Q: What chemical problem does this site on the RelE/StbE replicon stabilization toxin from Alphaproteobacteria pose for a nanobody?

A: Its helices, strands and loops set greasy side chains among charged ones. A binder has to cover nonpolar surface while making up for the hydrogen bonds that polar groups lose when water is displaced. All structures and outcomes here come from a model that predicts structure, and real binding may differ.

Q: The target sequence is: MKVIFSNVARRGLKRMPVTDRVAIVSKLERFAADGTGDVIKLVGEPRFRLRHGVWRAVFELVDDVYVVRIAHRKDIYR

The starting nanobody is: EVQLVESGGGLVQAGGSLRLFCAASGFTVSDYGIAWLRQAPGKRREWVALIRIDGNTLYADSVKDRFTISRDNAKNTVSLQMNSLKPEDTAIYFCARMSANQPPLWGQGTQVTVSS

Predicted starting complex, target first:
Amino acid sequence: MKVIFSNVARRGLKRMPVTDRVAIVSKLERFAADGTGDVIKLVGEPRFRLRHGVWRAVFELVDDVYVVRIAHRKDIYR
Amino acid sequence: EVQLVESGGGLVQAGGSLRLFCAASGFTVSDYGIAWLRQAPGKRREWVALIRIDGNTLYADSVKDRFTISRDNAKNTVSLQMNSLKPEDTAIYFCARMSANQPPLWGQGTQVTVSS
Repeated sequence: MKVIFSNVARRGLKRMPVTDRVAIVSKLERFAADGTGDVIKLVGEPRFRLRHGVWRAVFELVDDVYVVRIAHRKDIYR
Repeated sequence: EVQLVESGGGLVQAGGSLRLFCAASGFTVSDYGIAWLRQAPGKRREWVALIRIDGNTLYADSVKDRFTISRDNAKNTVSLQMNSLKPEDTAIYFCARMSANQPPLWGQGTQVTVSS
């Protein structure tokens, strides 16, 4: 599985500190490879959420990991 | 040869139960994330359940509390226990091994048909 970022997700990445950006991308890639990580299924939608510290990545999982957005936990549901 | 083979599908009445099996050859199931997906006619394939390397599980909302994914390392299989089946659960069910930078490894699928 590949990790693909939407335009919104890429903007979210650029707002993160570099160390957190590298780490959350690495965690998404590990999940795509073998399903590991701090991942939950979101209620009421066909999406998942990966946690890295205070950061959250929302993604869809069909043939690839399609990252819809990445934000601070206080902002992810807006 | 690396392969997944699904079995256990069939016809069942609504409210009934089925257990699906995903048998792996050429690799160890506990080394990978293993998922069940399903596809109904005319619909997109959707995730049903996932068992992670650490044994933690995830479920689609529509099947949570009715379906249970589990792993048998001695038999090198992953199974899906499906309880309280509904007609909307009718689909071809696939197991998939997650893989880095490649499409998932898929089985050929097994048909589940739930009659009302």

Numbering runs sequentially along each chain, with no antibody scheme. Each round changes the nanobody and is compared with the parent sequence, the best so far. The first combines I53L and L58Y in CDR2 with Q102R in CDR3. What happens?

A: Predicted binding is weaker. Neither the starting nanobody nor this variant has a reliable placement on the toxin, so contacts cannot explain the difference.

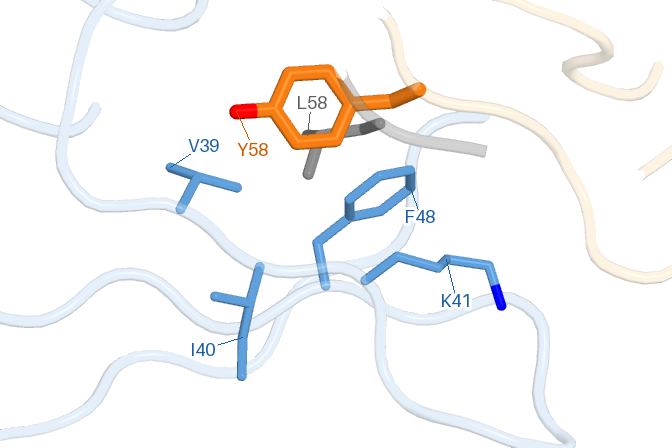
L58Y near target V39, I40, K41 and F48, with the old side chain gray, the new one orange and target residues blue. Here and below, any dashes link polar atoms that lie close in one sampled model; the discussion ignores those that don't recur across predictions.

Q: What about L58Y alone?

A: It also weakens predicted binding. Tyrosine offers a ring and a hydroxyl that leucine lacks, but the complex remains too uncertain to assign partners to either.

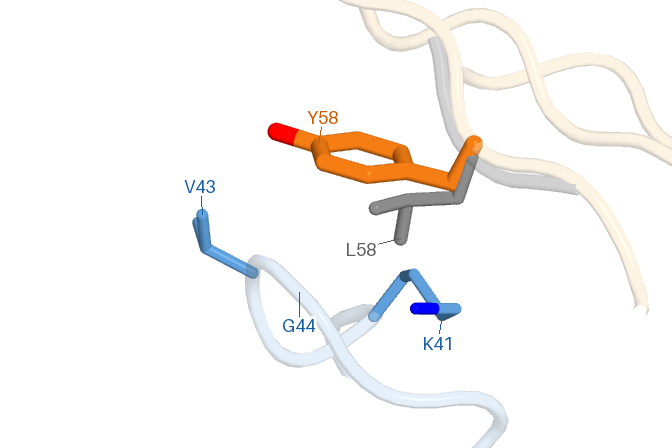
L58Y with target K41, V43 and G44, the old binder overlaid on the new pose.

Q: And I53L with S99E and A100P in CDR3?

A: The prediction is for weaker binding. The set adds a negative charge and restricts the CDR3 backbone, but without a trustworthy pose the cause stays open.

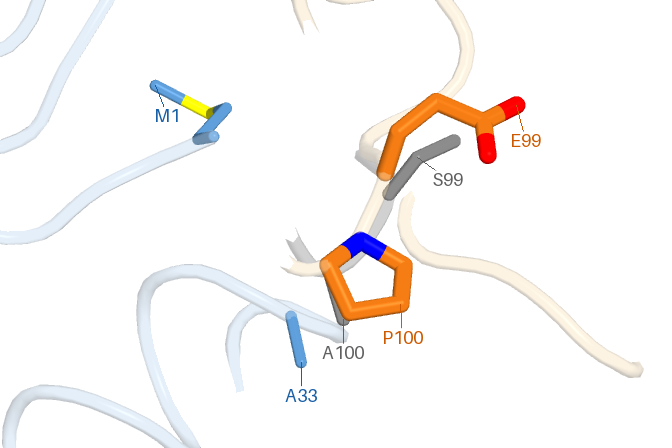
S99E and A100P near target M1 and A33.

Q: How do R52G and L58K in CDR2 fare with N101S in CDR3?

A: Binding is predicted to be weaker. A positive charge leaves position 52 and another appears at 58, and the model still finds no dependable way to dock the nanobody.

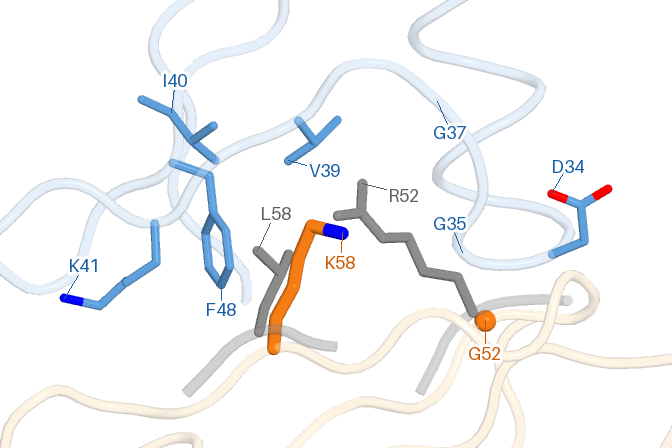
L58K and R52G near target D34, G35, V39 and F48.

Q: What does A100P do by itself?

A: It makes predicted binding weaker. Proline removes a backbone NH and limits the shapes of CDR3, which may be unhelpful, though there are no reliable contacts to judge by. The starting sequence remains the parent.

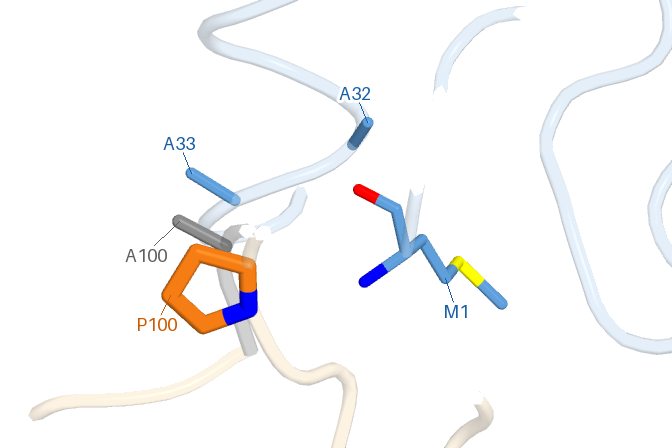
A100P beside target M1, A32 and A33.

Q: What comes of R52P, L58Y and N101S together?

A: Predicted binding is stronger, and all three carry forward. A defined pose now emerges. The nanobody's P52 rests against target G35, while Y58 lies against target V39, I40 and F48 and hydrogen-bonds to the backbone of V39. S101 has no consistent partner.

Tyrosine suits this patch because its ring covers nonpolar groups while its hydroxyl can satisfy exposed backbone. Since L58Y alone was unfavorable, its value seems to depend on its companions, perhaps on proline shaping CDR2. This round cannot divide the credit.

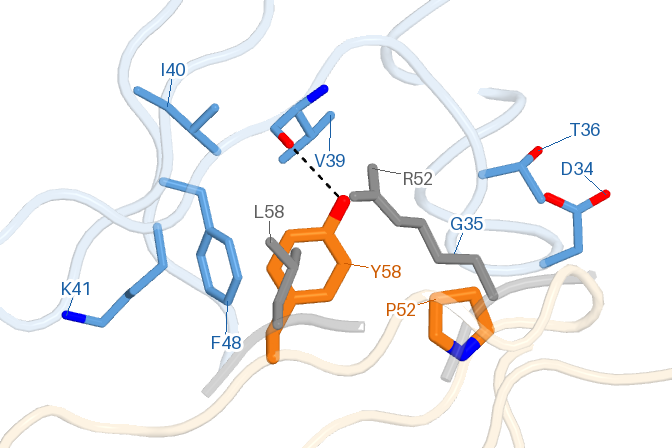
L58Y and R52P with target G35, V39, I40 and F48.

Q: Next is S99Q, in CDR3. How does it compare?

A: The model predicts stronger binding, so Q99 joins the parent sequence. Serine and glutamine both make a backbone-to-backbone hydrogen bond with target M1, and the nanobody's S101 now forms one with M1 too. Glutamine may act indirectly, settling the loop against the start of the target chain.

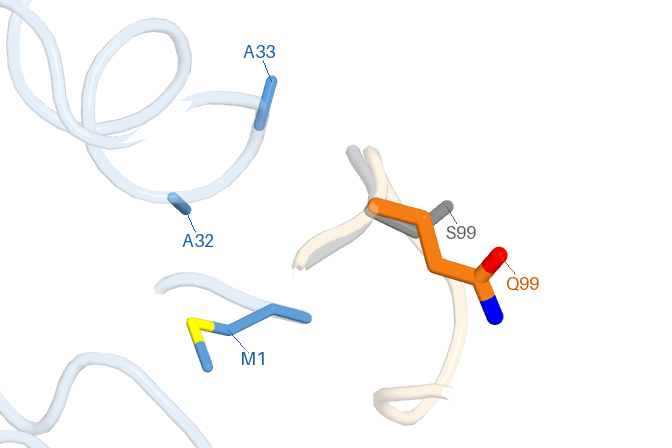
S99Q near target M1, A32 and A33.

Q: What follows from P52L, Y58F and the CDR3 change M98L?

A: Predicted binding is much weaker, and the pose becomes uncertain. In the parent, P52 meets target G35, Y58 bonds to the target's V39 backbone, and M98 spreads across target M1, F31, A32 and G35. Phenylalanine lacks the hydroxyl, and leucine reproduces neither proline's rigidity nor methionine's flexible reach. Any of these differences could matter.

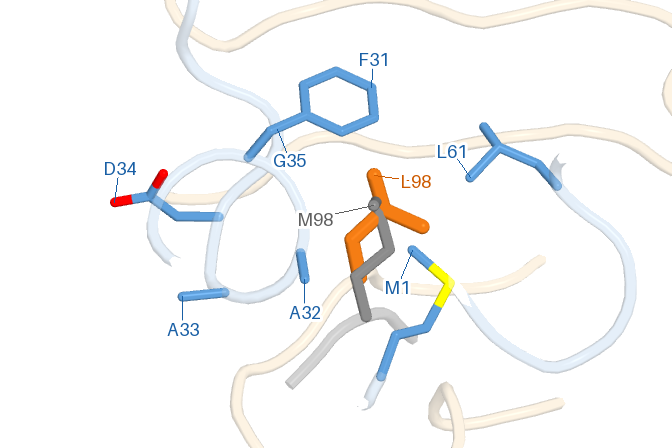
M98L among target M1, F31, A32 and G35.

Q: And L50I, I53L and Y58V, all in CDR2?

A: This set gives weaker predicted binding. V58 still meets target I40 and F48 but loses both the packing and the hydrogen bond at V39. Where L50 sat against target F31, I50 only grazes F31 and L61. L53 keeps its hold on target D34 but leaves T36.

Elsewhere, the nanobody's D61 gains target V43, while its W47 and M98 lose target K41 and A32 respectively. A looser fit overall is a plausible reason.

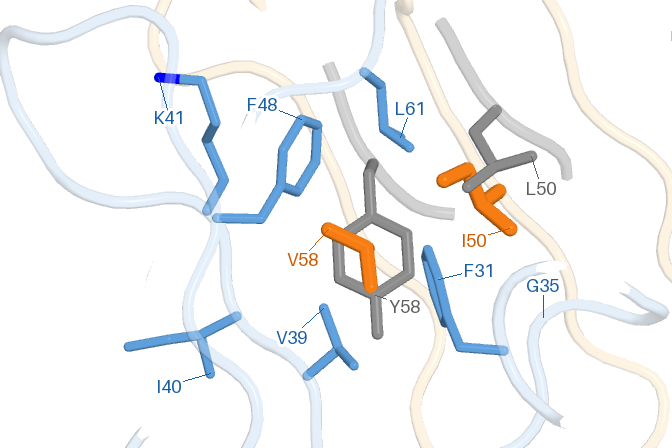
Y58V and L50I near target F31, V39, I40 and F48.

Q: How about Y58D with Q99R and P104S in CDR3?

A: Binding comes out far weaker in the prediction, with no credible docking left. Aspartate puts a charge where tyrosine covered a greasy patch, which is probably costly. The other changes disturb Q99, whose backbone bonded to target M1, and P104, which lay against target M1 and D63, so the blame may be shared.

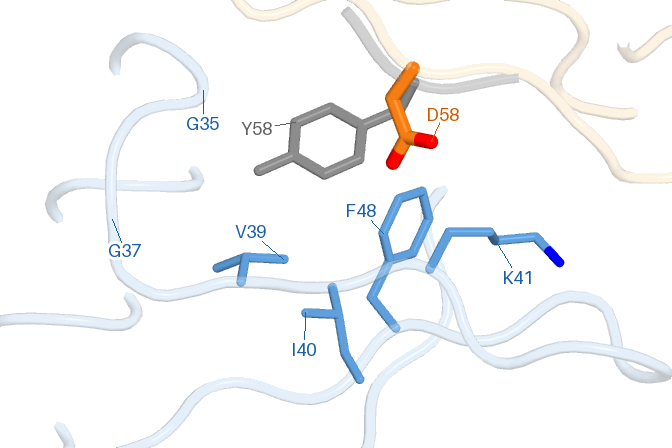
Y58D overlaid on the parent's pose, with target V39, I40 and F48.

Q: What is the result of D31N in CDR1 plus A100S?

A: Predicted binding is essentially unchanged, and the parent sequence stays. Nanobody position 31 has no lasting contact as either residue. A100 rested on target A33, whereas S100 just brushes A33 and M1, a difference that seems tolerable in this pair.

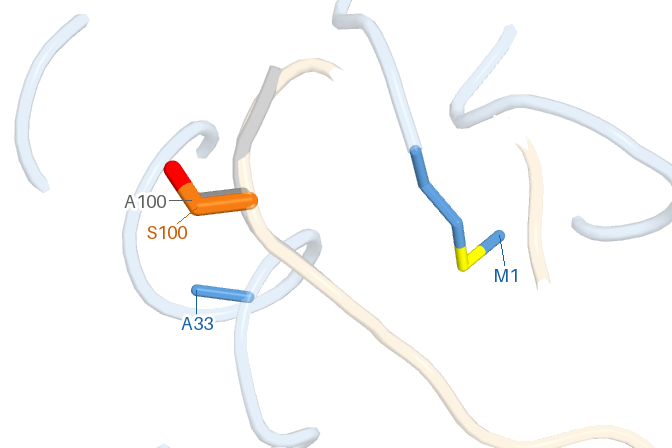
A100S beside target M1 and A33.

Q: What do L50D, P52R and Y58H do?

A: They leave predicted binding much weaker and the placement unresolved. A carboxylate replaces the leucine against target F31, a long cation replaces the proline against target G35, and a smaller, more polar ring replaces the tyrosine over target V39, I40 and F48. Each could spoil close nonpolar packing.

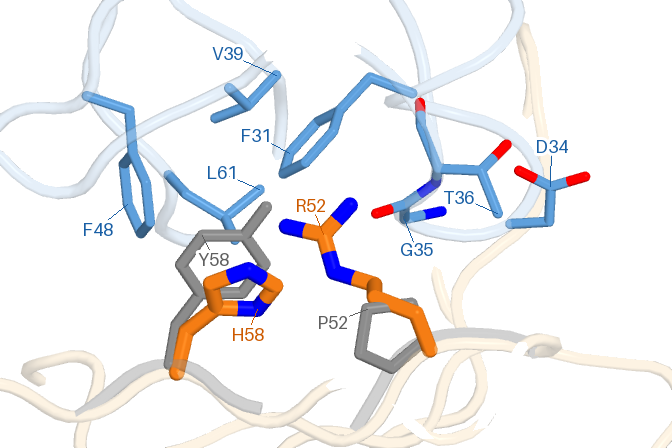
Y58H and P52R overlaid on the parent's pose, with target F31, G35, V39 and F48.

Q: And the single CDR1 change G33K?

A: Predicted binding becomes far weaker. The nanobody's G33 only skims target D34, and with lysine there the model no longer settles on a pose. Although lysine might seem a natural partner for aspartate, there may be no room for it, or the loop may need glycine's backbone freedom.

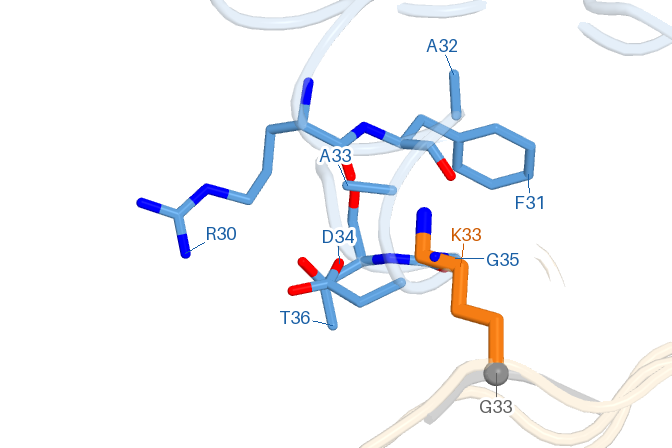
G33K overlaid on the parent's pose, with target F31, A33, D34 and G35.

Q: What happens with D31N and I53R?

A: Stronger binding is predicted, and both enter the parent sequence. N31, like D31, stays out of regular contact. R53 keeps isoleucine's backbone hydrogen bond and packing with target D34 but no longer meets T36, so the contacts do not explain the gain. Both changes make the nanobody more positive, which may suit the nearby acidic D34, although no salt bridge to it appears.

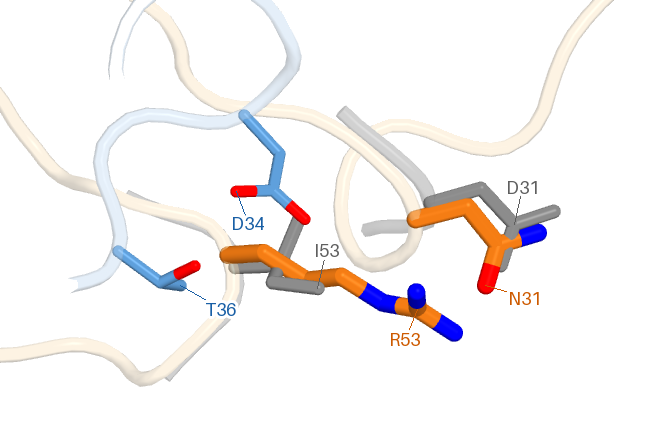
I53R and D31N near target D34 and T36.

Q: What about Y58L, restoring the starting residue?

A: Modelled binding is weaker. Leucine touches target F31, V39 and F48 but gives up I40 and the hydrogen bond to V39. The nanobody's G33 and M98 gain contacts with target D34, while its L37, L50 and D54 lose target V62, F31 and T36 respectively. This isolates tyrosine's advantage in the present parent, and suggests that it helps seat the wider interface.

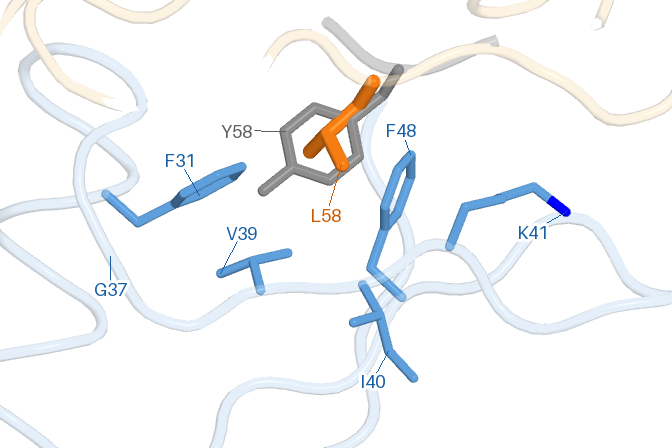
Y58L with target F31, V39, I40 and F48.

Q: How does Y32F in CDR1 fare alongside P52I?

A: The pair makes predicted binding much weaker. I52 meets target G35 as proline did, and F32 lightly touches target A33 as well as the D34 that tyrosine skimmed. The nanobody's R53 trades its backbone bond to D34 for a salt bridge, and G33 gains a backbone bond there, but L37 and L50 lose target V62 and F31. The new polar contacts apparently fail to offset a shifted fit.

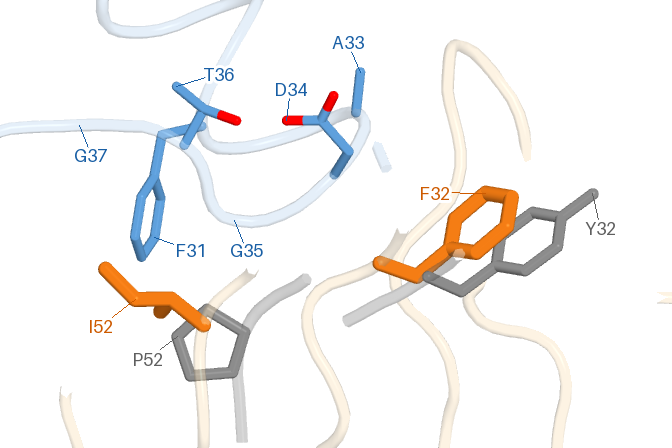
P52I and Y32F near target A33, D34 and G35.

Q: What of R53L with Q99E?

A: Far weaker binding is expected. Both positions keep their backbone hydrogen bonds, to target D34 and M1 respectively, and L53 still lies against D34. The nanobody's M98 leaves target F31 and gains D34, and P104 loses target D63. Both changes make the nanobody more negative, possibly a poor match for these aspartates, but their effects cannot be separated.

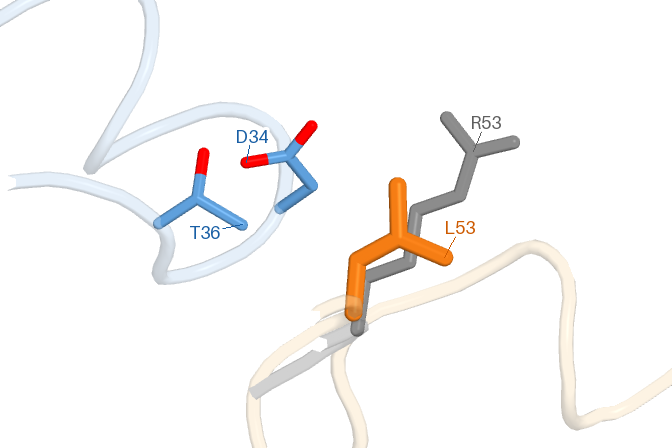
R53L beside target D34 and T36.

Q: And P52R together with Y58L?

A: Predicted binding ends up much weaker. R52 still touches target G35 and adds hydrogen bonds to the target backbone at G37 and V39, while L58 retains I40 and F48 but loses V39. The nanobody's G33 gains a backbone bond to target D34, and its L37 and D54 lose target V62 and T36. The drop exceeds that for Y58L alone, suggesting that proline's shape is worth more than arginine's extra bonds.

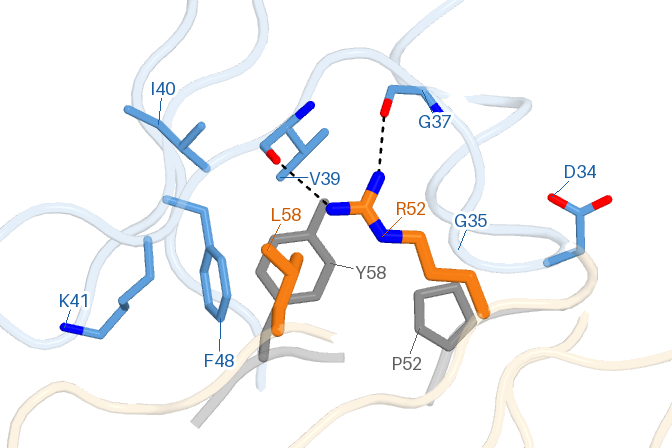
Y58L and P52R with target G35, G37, V39 and F48.

Q: Which design is best overall?

A: The one carrying D31N, R52P, I53R, L58Y, S99Q and N101S. Its predicted binding is much stronger than at the start, with moderate confidence in the interface.

Its sequence is: EVQLVESGGGLVQAGGSLRLFCAASGFTVSNYGIAWLRQAPGKRREWVALIPRDGNTYYADSVKDRFTISRDNAKNTVSLQMNSLKPEDTAIYFCARMQASQPPLWGQGTQVTVSS

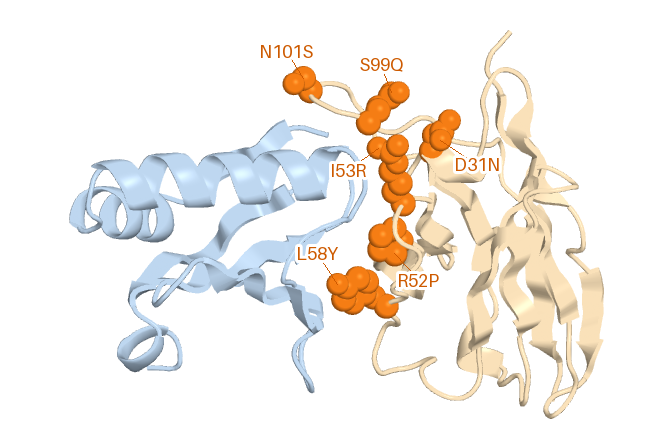
The final complex, with the target pale blue, the nanobody pale orange and side chains that differ from the start as orange spheres.

Q: What does this target want from a binder?

A: The predictions favor nonpolar cover combined with hydrogen bonds to the target's backbone. In CDR2, that means tyrosine at 58 over target V39, I40 and F48, compact proline at 52 against G35, and leucine at 50 against F31. Arginine at 53 lies beside target D34, though its benefit appears only together with D31N.

In CDR3, flexible, nonpolar M98 spans target M1, F31, A32 and G35, while the backbones of Q99, S101 and Q102 bond to M1. Glutamine is favored over serine at 99. The framework contributes too: W47 covers target K41, F48 and L61, L37 meets target V62, and D61 forms a salt bridge with target K41.

The predictions argue most directly against lysine at nanobody position 33 and against leucine at 58 once the rest is in place. Combined changes also caution against replacing P52, putting charge on the greasy contacts or adding negative charge at 99. An extra hydrogen bond or salt bridge does not appear to pay when the surrounding packing is lost.